Minibinder variants against the LeuA allosteric domain

The target is a Gemmatimonas protein containing the allosteric (dimerisation) domain of 2-isopropylmalate synthase, LeuA. The site spans a set of strands with exposed hydrophobic side chains and a neighbouring helix rich in basic residues.

Target sequence: MLLPDFSGSSTNNDAPEPLAERSRLRLVRCQIERRSAARSRVSVEFEGPWFTTPLVCEQEGTTCPGGDLRLAARATLDALTTATQDALRFDLIGVKPSRAFDTSVMLVAVMVHCGDESSKVLGVAVDEENDVLATVRATLHAVNRFVAPILGPLPISG

Starting binder, 68 residues: RRRPRRIVEEILRRARTLSEAIDILNDFILAGEITIEEFAEDLDEPFGRFIRQLVALAERDPDEDYFN

The two are predicted to dock like this:
């Protein structure tokens, strides 16, 4: 069960029933910083009930066409490897901005490694004037079916 | 292997959210019925209509609750 956390009025009375089926990894922030004319850094920040502090992952690389988008996808995937405690590893196949009529989307292709198995998957997200954010969202869409079961319900604490 | 247009039409028939549409697309990819390259290369008029309809689903359904 997927429920939004951003408007949560969690009272102390009830255990949050929605989190028992699927845990939420919330994207809090994604930023790109031009370190120099030739170097860029992308950072992504996630929150979730499995961490006491936000998970921040950064990637730095050469500034080039589409390079910032690949850094964003890589940072997101690295964060997910960390969040799943290395149960999942990822190879980024590609990031492709695309336009369909008057709508822009971001396509992200990923190879997901779980144990000895590998699977190619695709993610899509709408690009609403922030292609780095769209890349992060597309990356999450591509791999969520693998990540969500591993993150799963929170450990029962009483 | 199925024609990409037929795959797109089936996804649009079945899916109610963007996340569901992407999951169904990945089912076809994992089954070998379409490759990522075929899908990405065919983002022209038929697939453009598909993407626009996915956007409409996303705007109606807060599928982005993975992010919040």
């Amino acid at each position: 069960m997927l429920l939004p956390d951003f408007s949560g009025s969690s009272t102390n009375n009830d255990a949050p029933e929605p989190l028992a089926e699927r845990s939420r990894l919330r994207l809090v922030r994604c930023q790109i910083e031009r370190r120099s004319a030739a170097r860029s850094r992308v950072s992504v920040e996630f929150e979730g009930p499995w961490f006491t502090t936000p998970l921040v992952c950064e990637q730095e690389g050469t500034t080039c066409p589409g390079g910032d988008l690949r850094l964003a996808a890589r940072a997101t995937l690295d964060a997910l490897t960390t969040a799943t405690q290395d149960a999942l590893r990822f190879d980024l196949i590609g990031v492709k901005p695309s336009r369909a009529f008057d709508t822009s989307v971001m396509l992200v292709a990923v190879m997901v490694h779980c144990g000895d198995e590998s699977s190619k998957v695709l993610g899509v997200a709408v690009d609403e004037e922030n292609d780095v954010l769209a890349t992060v969202r597309a990356t999450l869409h591509a791999v969520n079916r693998f990540v969500a079961p591993i993150l799963g319900p929170l450990p029962i604490s009483g | 292997r199925r024609r990409p247009r037929r795959i797109v039409e089936e996804i649009l028939r079945r899916a109610r959210t963007l996340s569901e549409a992407i999951d169904i697309l990945n089912d076809f990819i994992l089954a070998g019925e379409i490759t990522i390259e075929e899908f990405a290369e065919d983002l022209d008029e038929p697939f453009g209509r598909f993407i626009r309809q996915l956007v409409a689903l996303a705007e109606r359904d807060p599928d982005e609750d993975y992010f919040n």

All structures and outcomes here are computed predictions, and none comes from an experiment.

Step 1 changes the binder's aspartate 27 to leucine and glutamate 41 to alanine. Asp27, in helix 2, forms a salt bridge with target Arg145, while Glu41 only grazes target Lys96. The variant ranks worse and cannot be placed reliably on the target. The lost charge pair is a likely cause, though the edits are not separated.

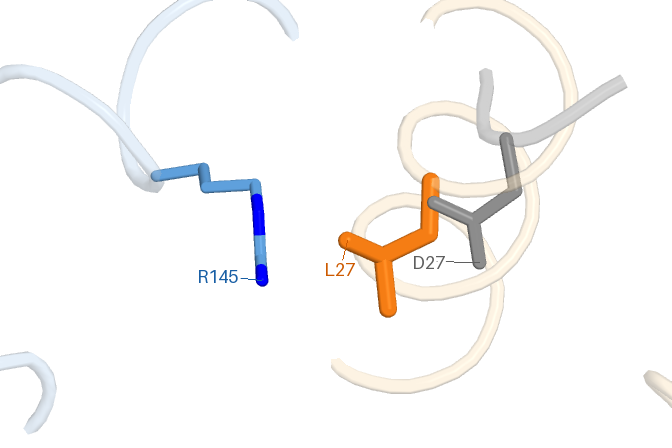
Aspartate 27 to leucine beside target Arg145, with the old side chain gray, the new one orange and the target blue. Each close-up shows one of several predicted models, with close polar atoms joined by dashes; the text follows the consensus of the predictions, so the two can differ.

Step 2, again from the start, changes aspartate 27 to proline and phenylalanine 67 to aspartate. Binder Phe67, in the tail, rests against target Leu140. Predicted binding is greatly reduced, and the pose is uncertain. Either the missing salt bridge or the missing aromatic contact could contribute.

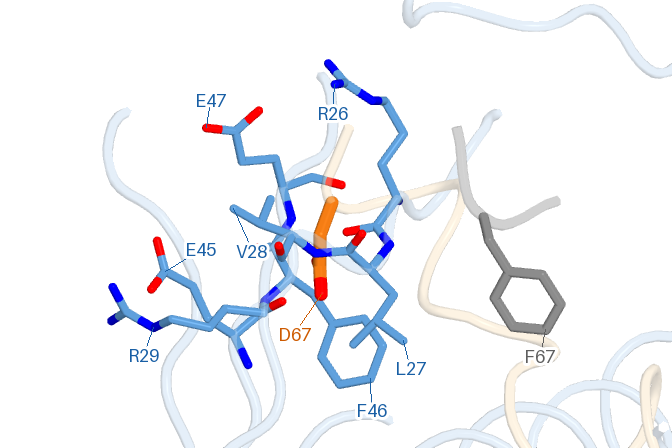
Phenylalanine 67 to aspartate, overlaid on the earlier pose, near target Arg26 to Arg29 and Glu45 to Glu47.

Step 3 changes glutamate 64 to aspartate and aspartate 65 to phenylalanine. In the tail, Glu64 brushes target Arg137 and Asp65 has no lasting partner. Predicted binding is essentially unchanged, so the start is retained. The pose shifts, and Phe65 lies against Arg137 while Asp64 loses touch, perhaps an even trade.

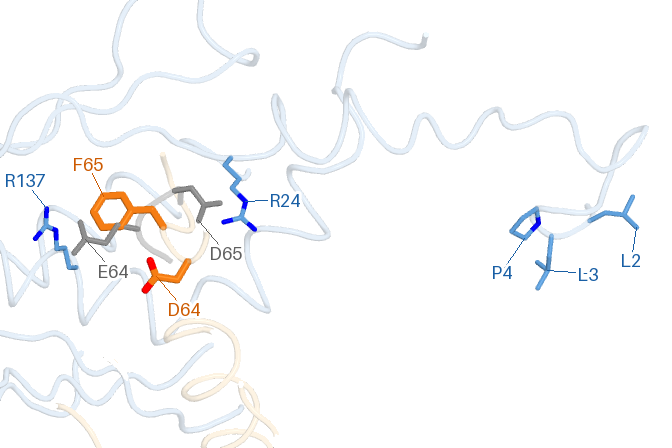
Glutamate 64 to aspartate and aspartate 65 to phenylalanine, with target residues including Arg24 and Arg137.

Step 4 changes both leucine 25 and asparagine 26 to tryptophan, in helix 2. Binder Leu25 grazes target Leu122, while Asn26 hydrogen bonds to that residue's backbone and contacts target Val121. The pair is predicted to destabilize the complex severely, and no dependable pose emerges. The large rings probably crowd this surface and forfeit the hydrogen bond.

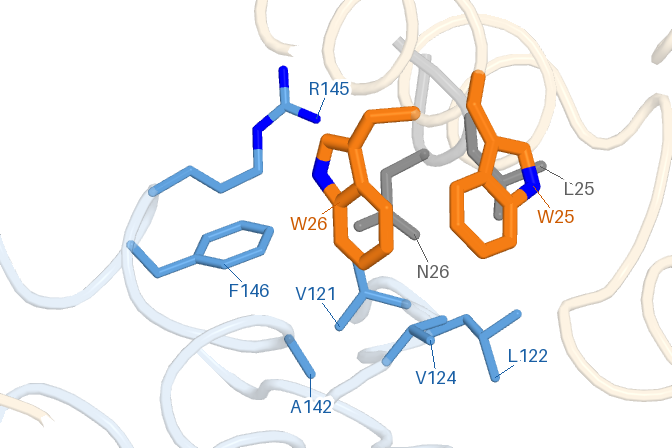
Leucine 25 and asparagine 26 to tryptophan, overlaid on the earlier pose, with target residues including Val121, Leu122 and Arg145.

Step 5 changes isoleucine 22 to glutamate, where helix 2 meets target Val124 and His141. The modelled interface deteriorates sharply, leaving the binder's placement unresolved. Burying a carboxylate in place of a hydrophobic side chain is the likely cost.

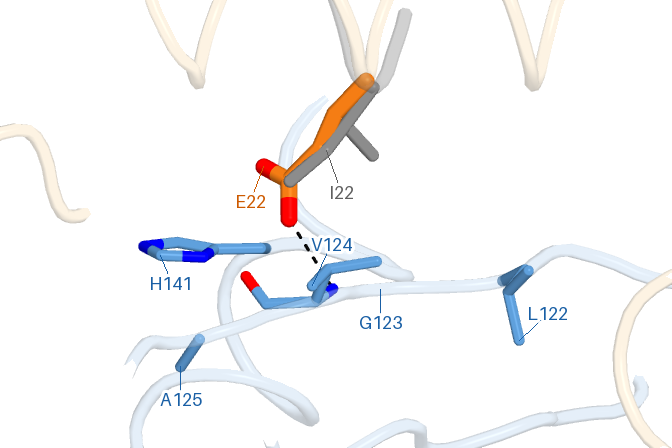
Isoleucine 22 to glutamate, with target Leu122 to Ala125 and His141.

Step 6 changes only aspartate 27 to proline, replacing the partner of target Arg145. It ranks far worse, with no trustworthy pose. Proline removes the charge and probably distorts helix 2. This edit could account for step 2 by itself, which leaves the importance of Phe67 open.

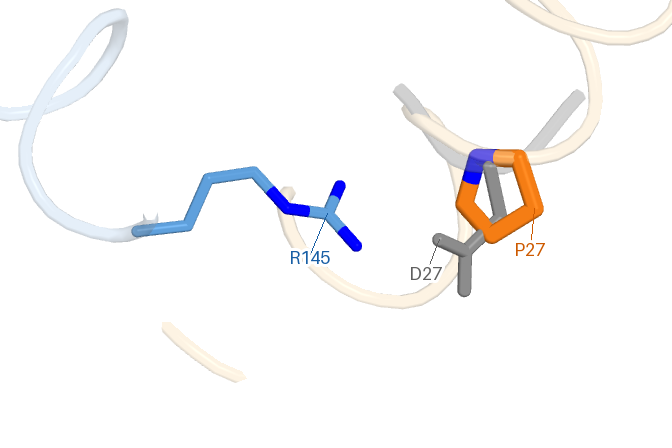
Aspartate 27 to proline, overlaid on the earlier pose, beside target Arg145.

Step 7 changes phenylalanine 39 to tyrosine and glutamate 45 to serine. Phe39, in helix 3, lightly touches target Leu122, and Glu45 lies in a loop without a stable partner. Predicted binding is reduced. The pose moves, and neither new residue holds a target contact. A hydroxyl may be unwelcome near the hydrophobic strands, but the loop edit could also matter.

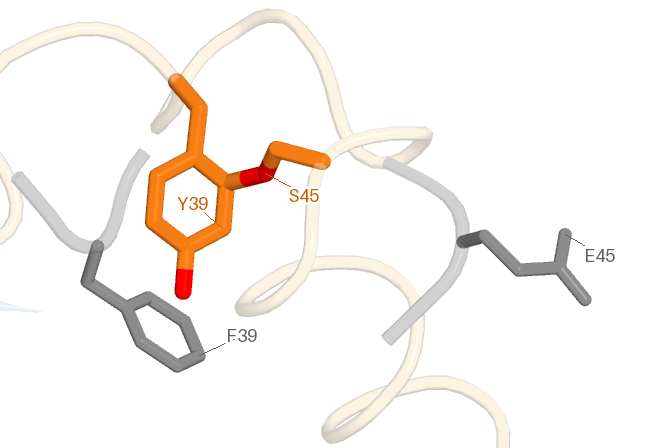
Phenylalanine 39 to tyrosine and glutamate 45 to serine, with the old binder overlaid on the new pose and no target residue close enough to draw.

Step 8 changes phenylalanine 47 to aspartate and valine 55 to alanine. Loop residue Phe47 has no persistent target contact, while Val55, in helix 4, sits against target Thr103 and Val126. The modelled interface improves greatly, and this becomes the best design so far. The binder shifts, leaving Ala55 just grazing those residues. Binder Leu25 now packs against target Leu122, and binder Asp44 gains a salt bridge to target Lys96 and a hydrogen bond to Ser98. The smaller side chain may let the binder reseat, or the more polar loop may rearrange; neither edit can be credited alone.

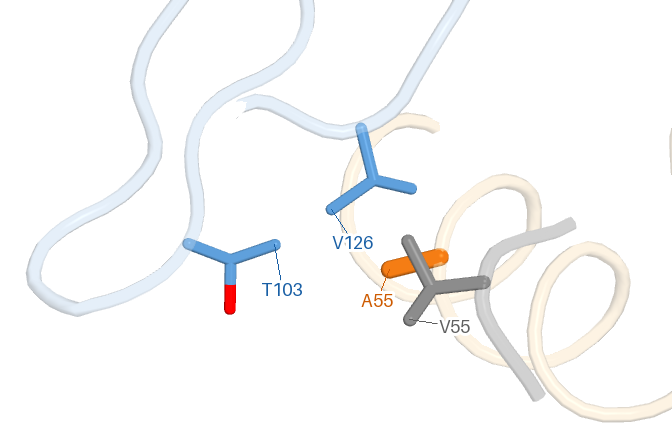
Valine 55 to alanine, with target Thr103 and Val126.

Step 9 builds on that design, changing isoleucine 51 to tryptophan and aspartate 63 to tyrosine. Ile51, in helix 4, lies against target Ser98, Arg99, Ala100 and Thr103, while Asp63 has no regular partner. The variant ranks worse. Trp51 hydrogen bonds to Ser98 and the Arg99 backbone and reaches target Val105 and Leu107, while Tyr63 stays free. Helix 2 gains contacts at Leu18, Ser19 and Ile22 but loses some at Leu25, Asn26 and Leu30, suggesting that the bulky ring tilts the binder.

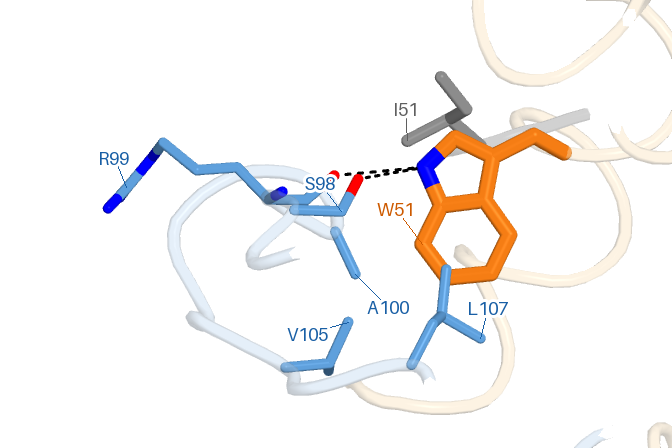
Isoleucine 51 to tryptophan, with the old binder overlaid on the new pose, near target Ser98 to Ala100, Val105 and Leu107.

Step 10 changes alanine 56 to arginine, at a helix 4 position with no lasting target contact. Predicted binding is sharply reduced. Arg56 finds no partner either. Binder Arg52 and Ala55 settle against target Phe101 and Thr103, while binder Leu25, Asn26 and Asp44 lose contacts. The effect seems indirect, and the contacts do not explain its size.

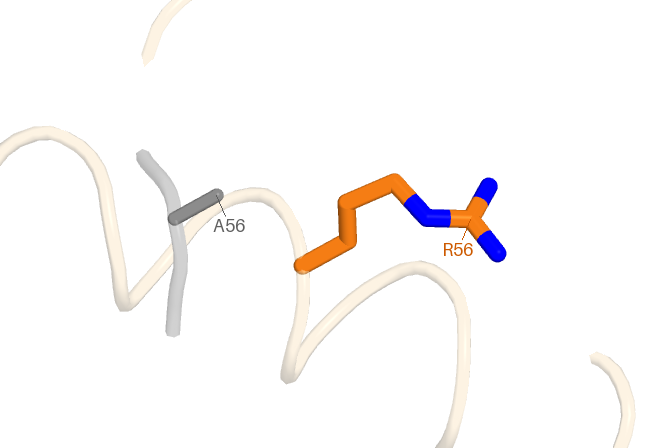
Alanine 56 to arginine, with no target residue near enough to show.

Step 11 changes leucine 54 to phenylalanine and glutamate 64 to aspartate. Leu54, in helix 4, skims target Val124. Glu64 now forms a salt bridge with target Arg137, close to the like charge of target Glu128. The modelled interface deteriorates. Phe54 meets target Val105, and Asp64 leaves Arg137 for a faint contact with target Arg24. Binder Leu18 and Ile22 gain contacts, but the losses of step 10 recur. Added bulk or the shorter acid could be responsible.

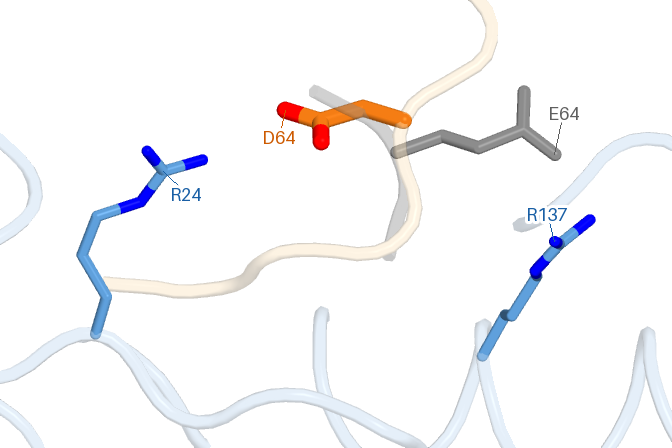
Glutamate 64 to aspartate, with target Arg24 and Arg137.

Step 12 changes aspartate 42 to valine, at a helix 3 position that does not engage the target. The edit is predicted to stabilize the complex and joins those of step 8 in the best design so far. Val42 makes no stable contact either, so the reason is unclear. Removing a charge from an acidic stretch may steady the helix.

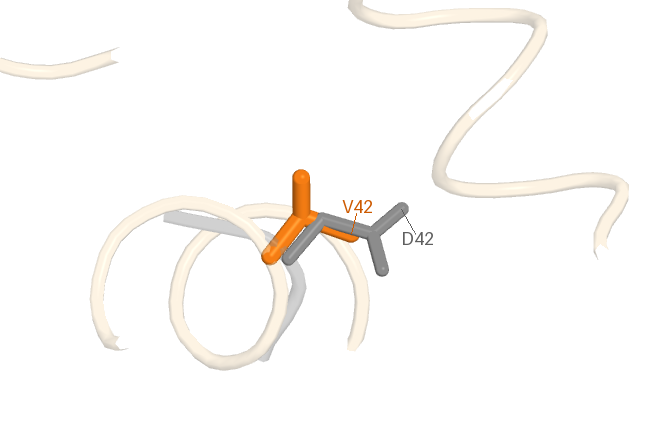
Aspartate 42 to valine, with no target residue within drawing distance.

Step 13 changes leucine 43 to valine and aspartate 65 to asparagine. Leu43, in helix 3, contacts target Leu107. Asp65 now pairs its backbone with that of target Leu27 and forms a salt bridge with target Arg137. The variant ranks about the same and is not kept. Val43 brushes target Ser98 and Val105, and binder Asp63 and Asn68 lose contacts with target Arg24. Asn65 keeps the backbone pairing and hydrogen bonds to Arg137, which may cushion the change.

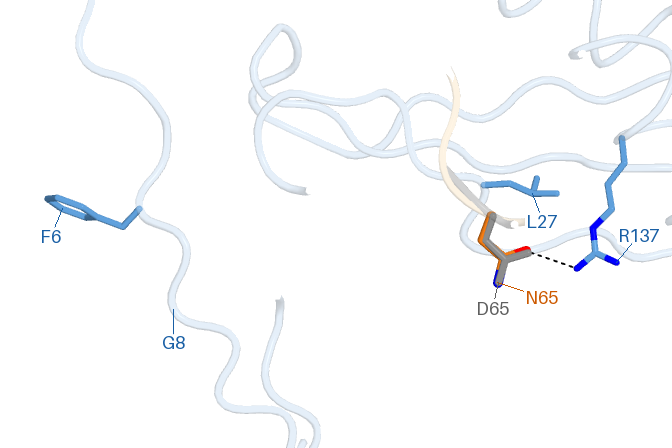
Aspartate 65 to asparagine, with target Phe6, Gly8, Leu27 and Arg137.

Step 14 changes only glutamate 64 to aspartate, shortening a salt bridge partner of target Arg137. Predicted binding is about unchanged, and the edit is set aside. Asp64 merely grazes target His141, binder Asp65 loses its backbone pairing, and Phe67 leaves His141. The tail seems tolerant, which points toward Phe54 as the cost in step 11, although that variant lacks Val42.

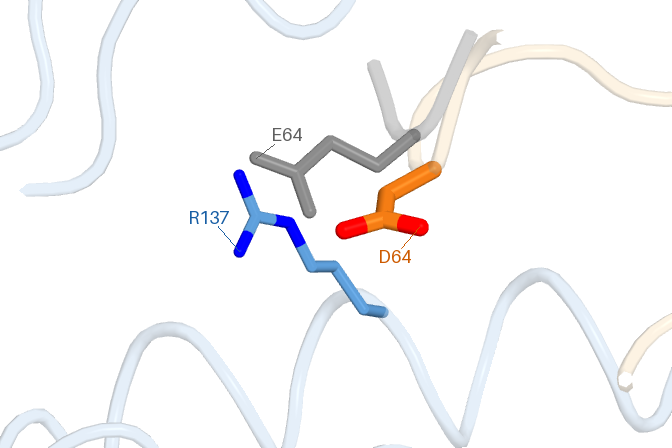
Glutamate 64 to aspartate, beside target Arg137.

Step 15 changes proline 62 to tyrosine, at a tail position without a firm target contact. The ranking hardly moves, so proline stays. Tyr62 only just reaches target Arg24, probably too lightly to matter.

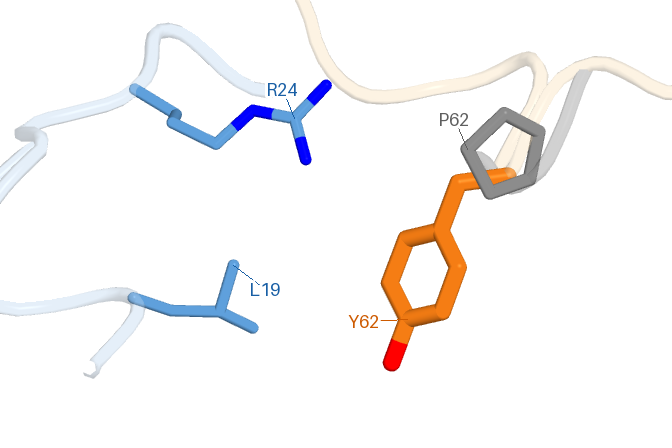
Proline 62 to tyrosine, with target Leu19 and Arg24.

Step 16 changes aspartate 65 to glycine, where the tail meets target Leu27 and Arg137. The modelled interface holds level, and the edit is not carried forward. Gly65 retains the backbone hydrogen bond without the salt bridge, and binder Glu64 stops packing against Arg137. As in steps 3 and 13, this side chain appears dispensable.

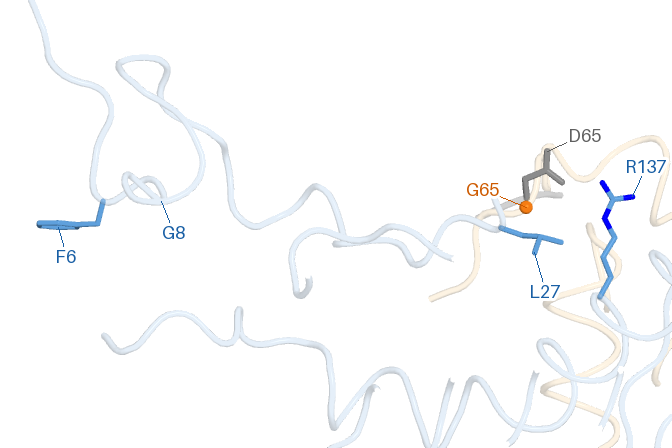
Aspartate 65 to glycine, with target Phe6, Gly8, Leu27 and Arg137.

The best design overall comes from step 12, combining aspartate 42 to valine, phenylalanine 47 to aspartate and valine 55 to alanine. It ranks far better than the start, and its interface is predicted with confidence.

Final sequence: RRRPRRIVEEILRRARTLSEAIDILNDFILAGEITIEEFAEVLDEPDGRFIRQLAALAERDPDEDYFN

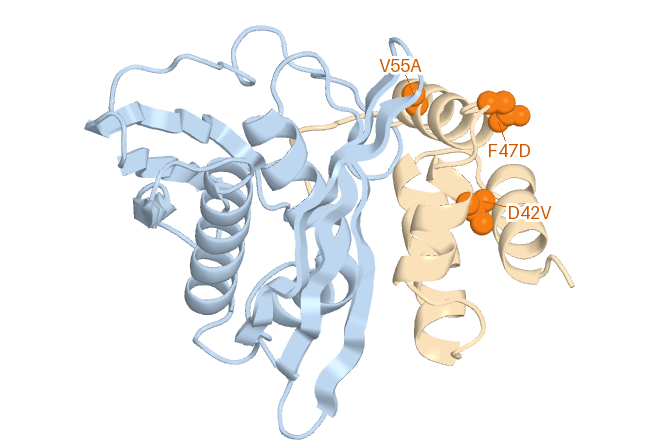
The final complex, with the target pale blue, the binder pale orange and side chains that differ from the start as orange spheres.

The predictions favor a binder anchored by helix 2. It wants a hydrophobic residue at 22 against target Val124 and His141, and an acid at 27 facing target Arg145. Leucine at 25 and asparagine at 26 suit the side chain and backbone of target Leu122, respectively. Binder Leu30, Ile36, Phe39, Leu43 and Ile51 cover the strands with hydrophobic side chains, and Asp44 pairs with target Lys96 and Ser98, though none of these is tested alone. Alanine at 55 together with aspartate at 47 is favored, as is valine at 42, apparently through indirect effects.

The predictions disfavor glutamate at 22, proline at 27, arginine at 56 and paired tryptophans at 25 and 26. Less certainly, they disfavor tyrosine at 39 and larger aromatics at 51 or 54. The tail lies along target Arg24 to Leu27 and Arg137, with Phe67 against target Leu140, but the side chains tried at 62, 64 and 65 offer no predicted gain.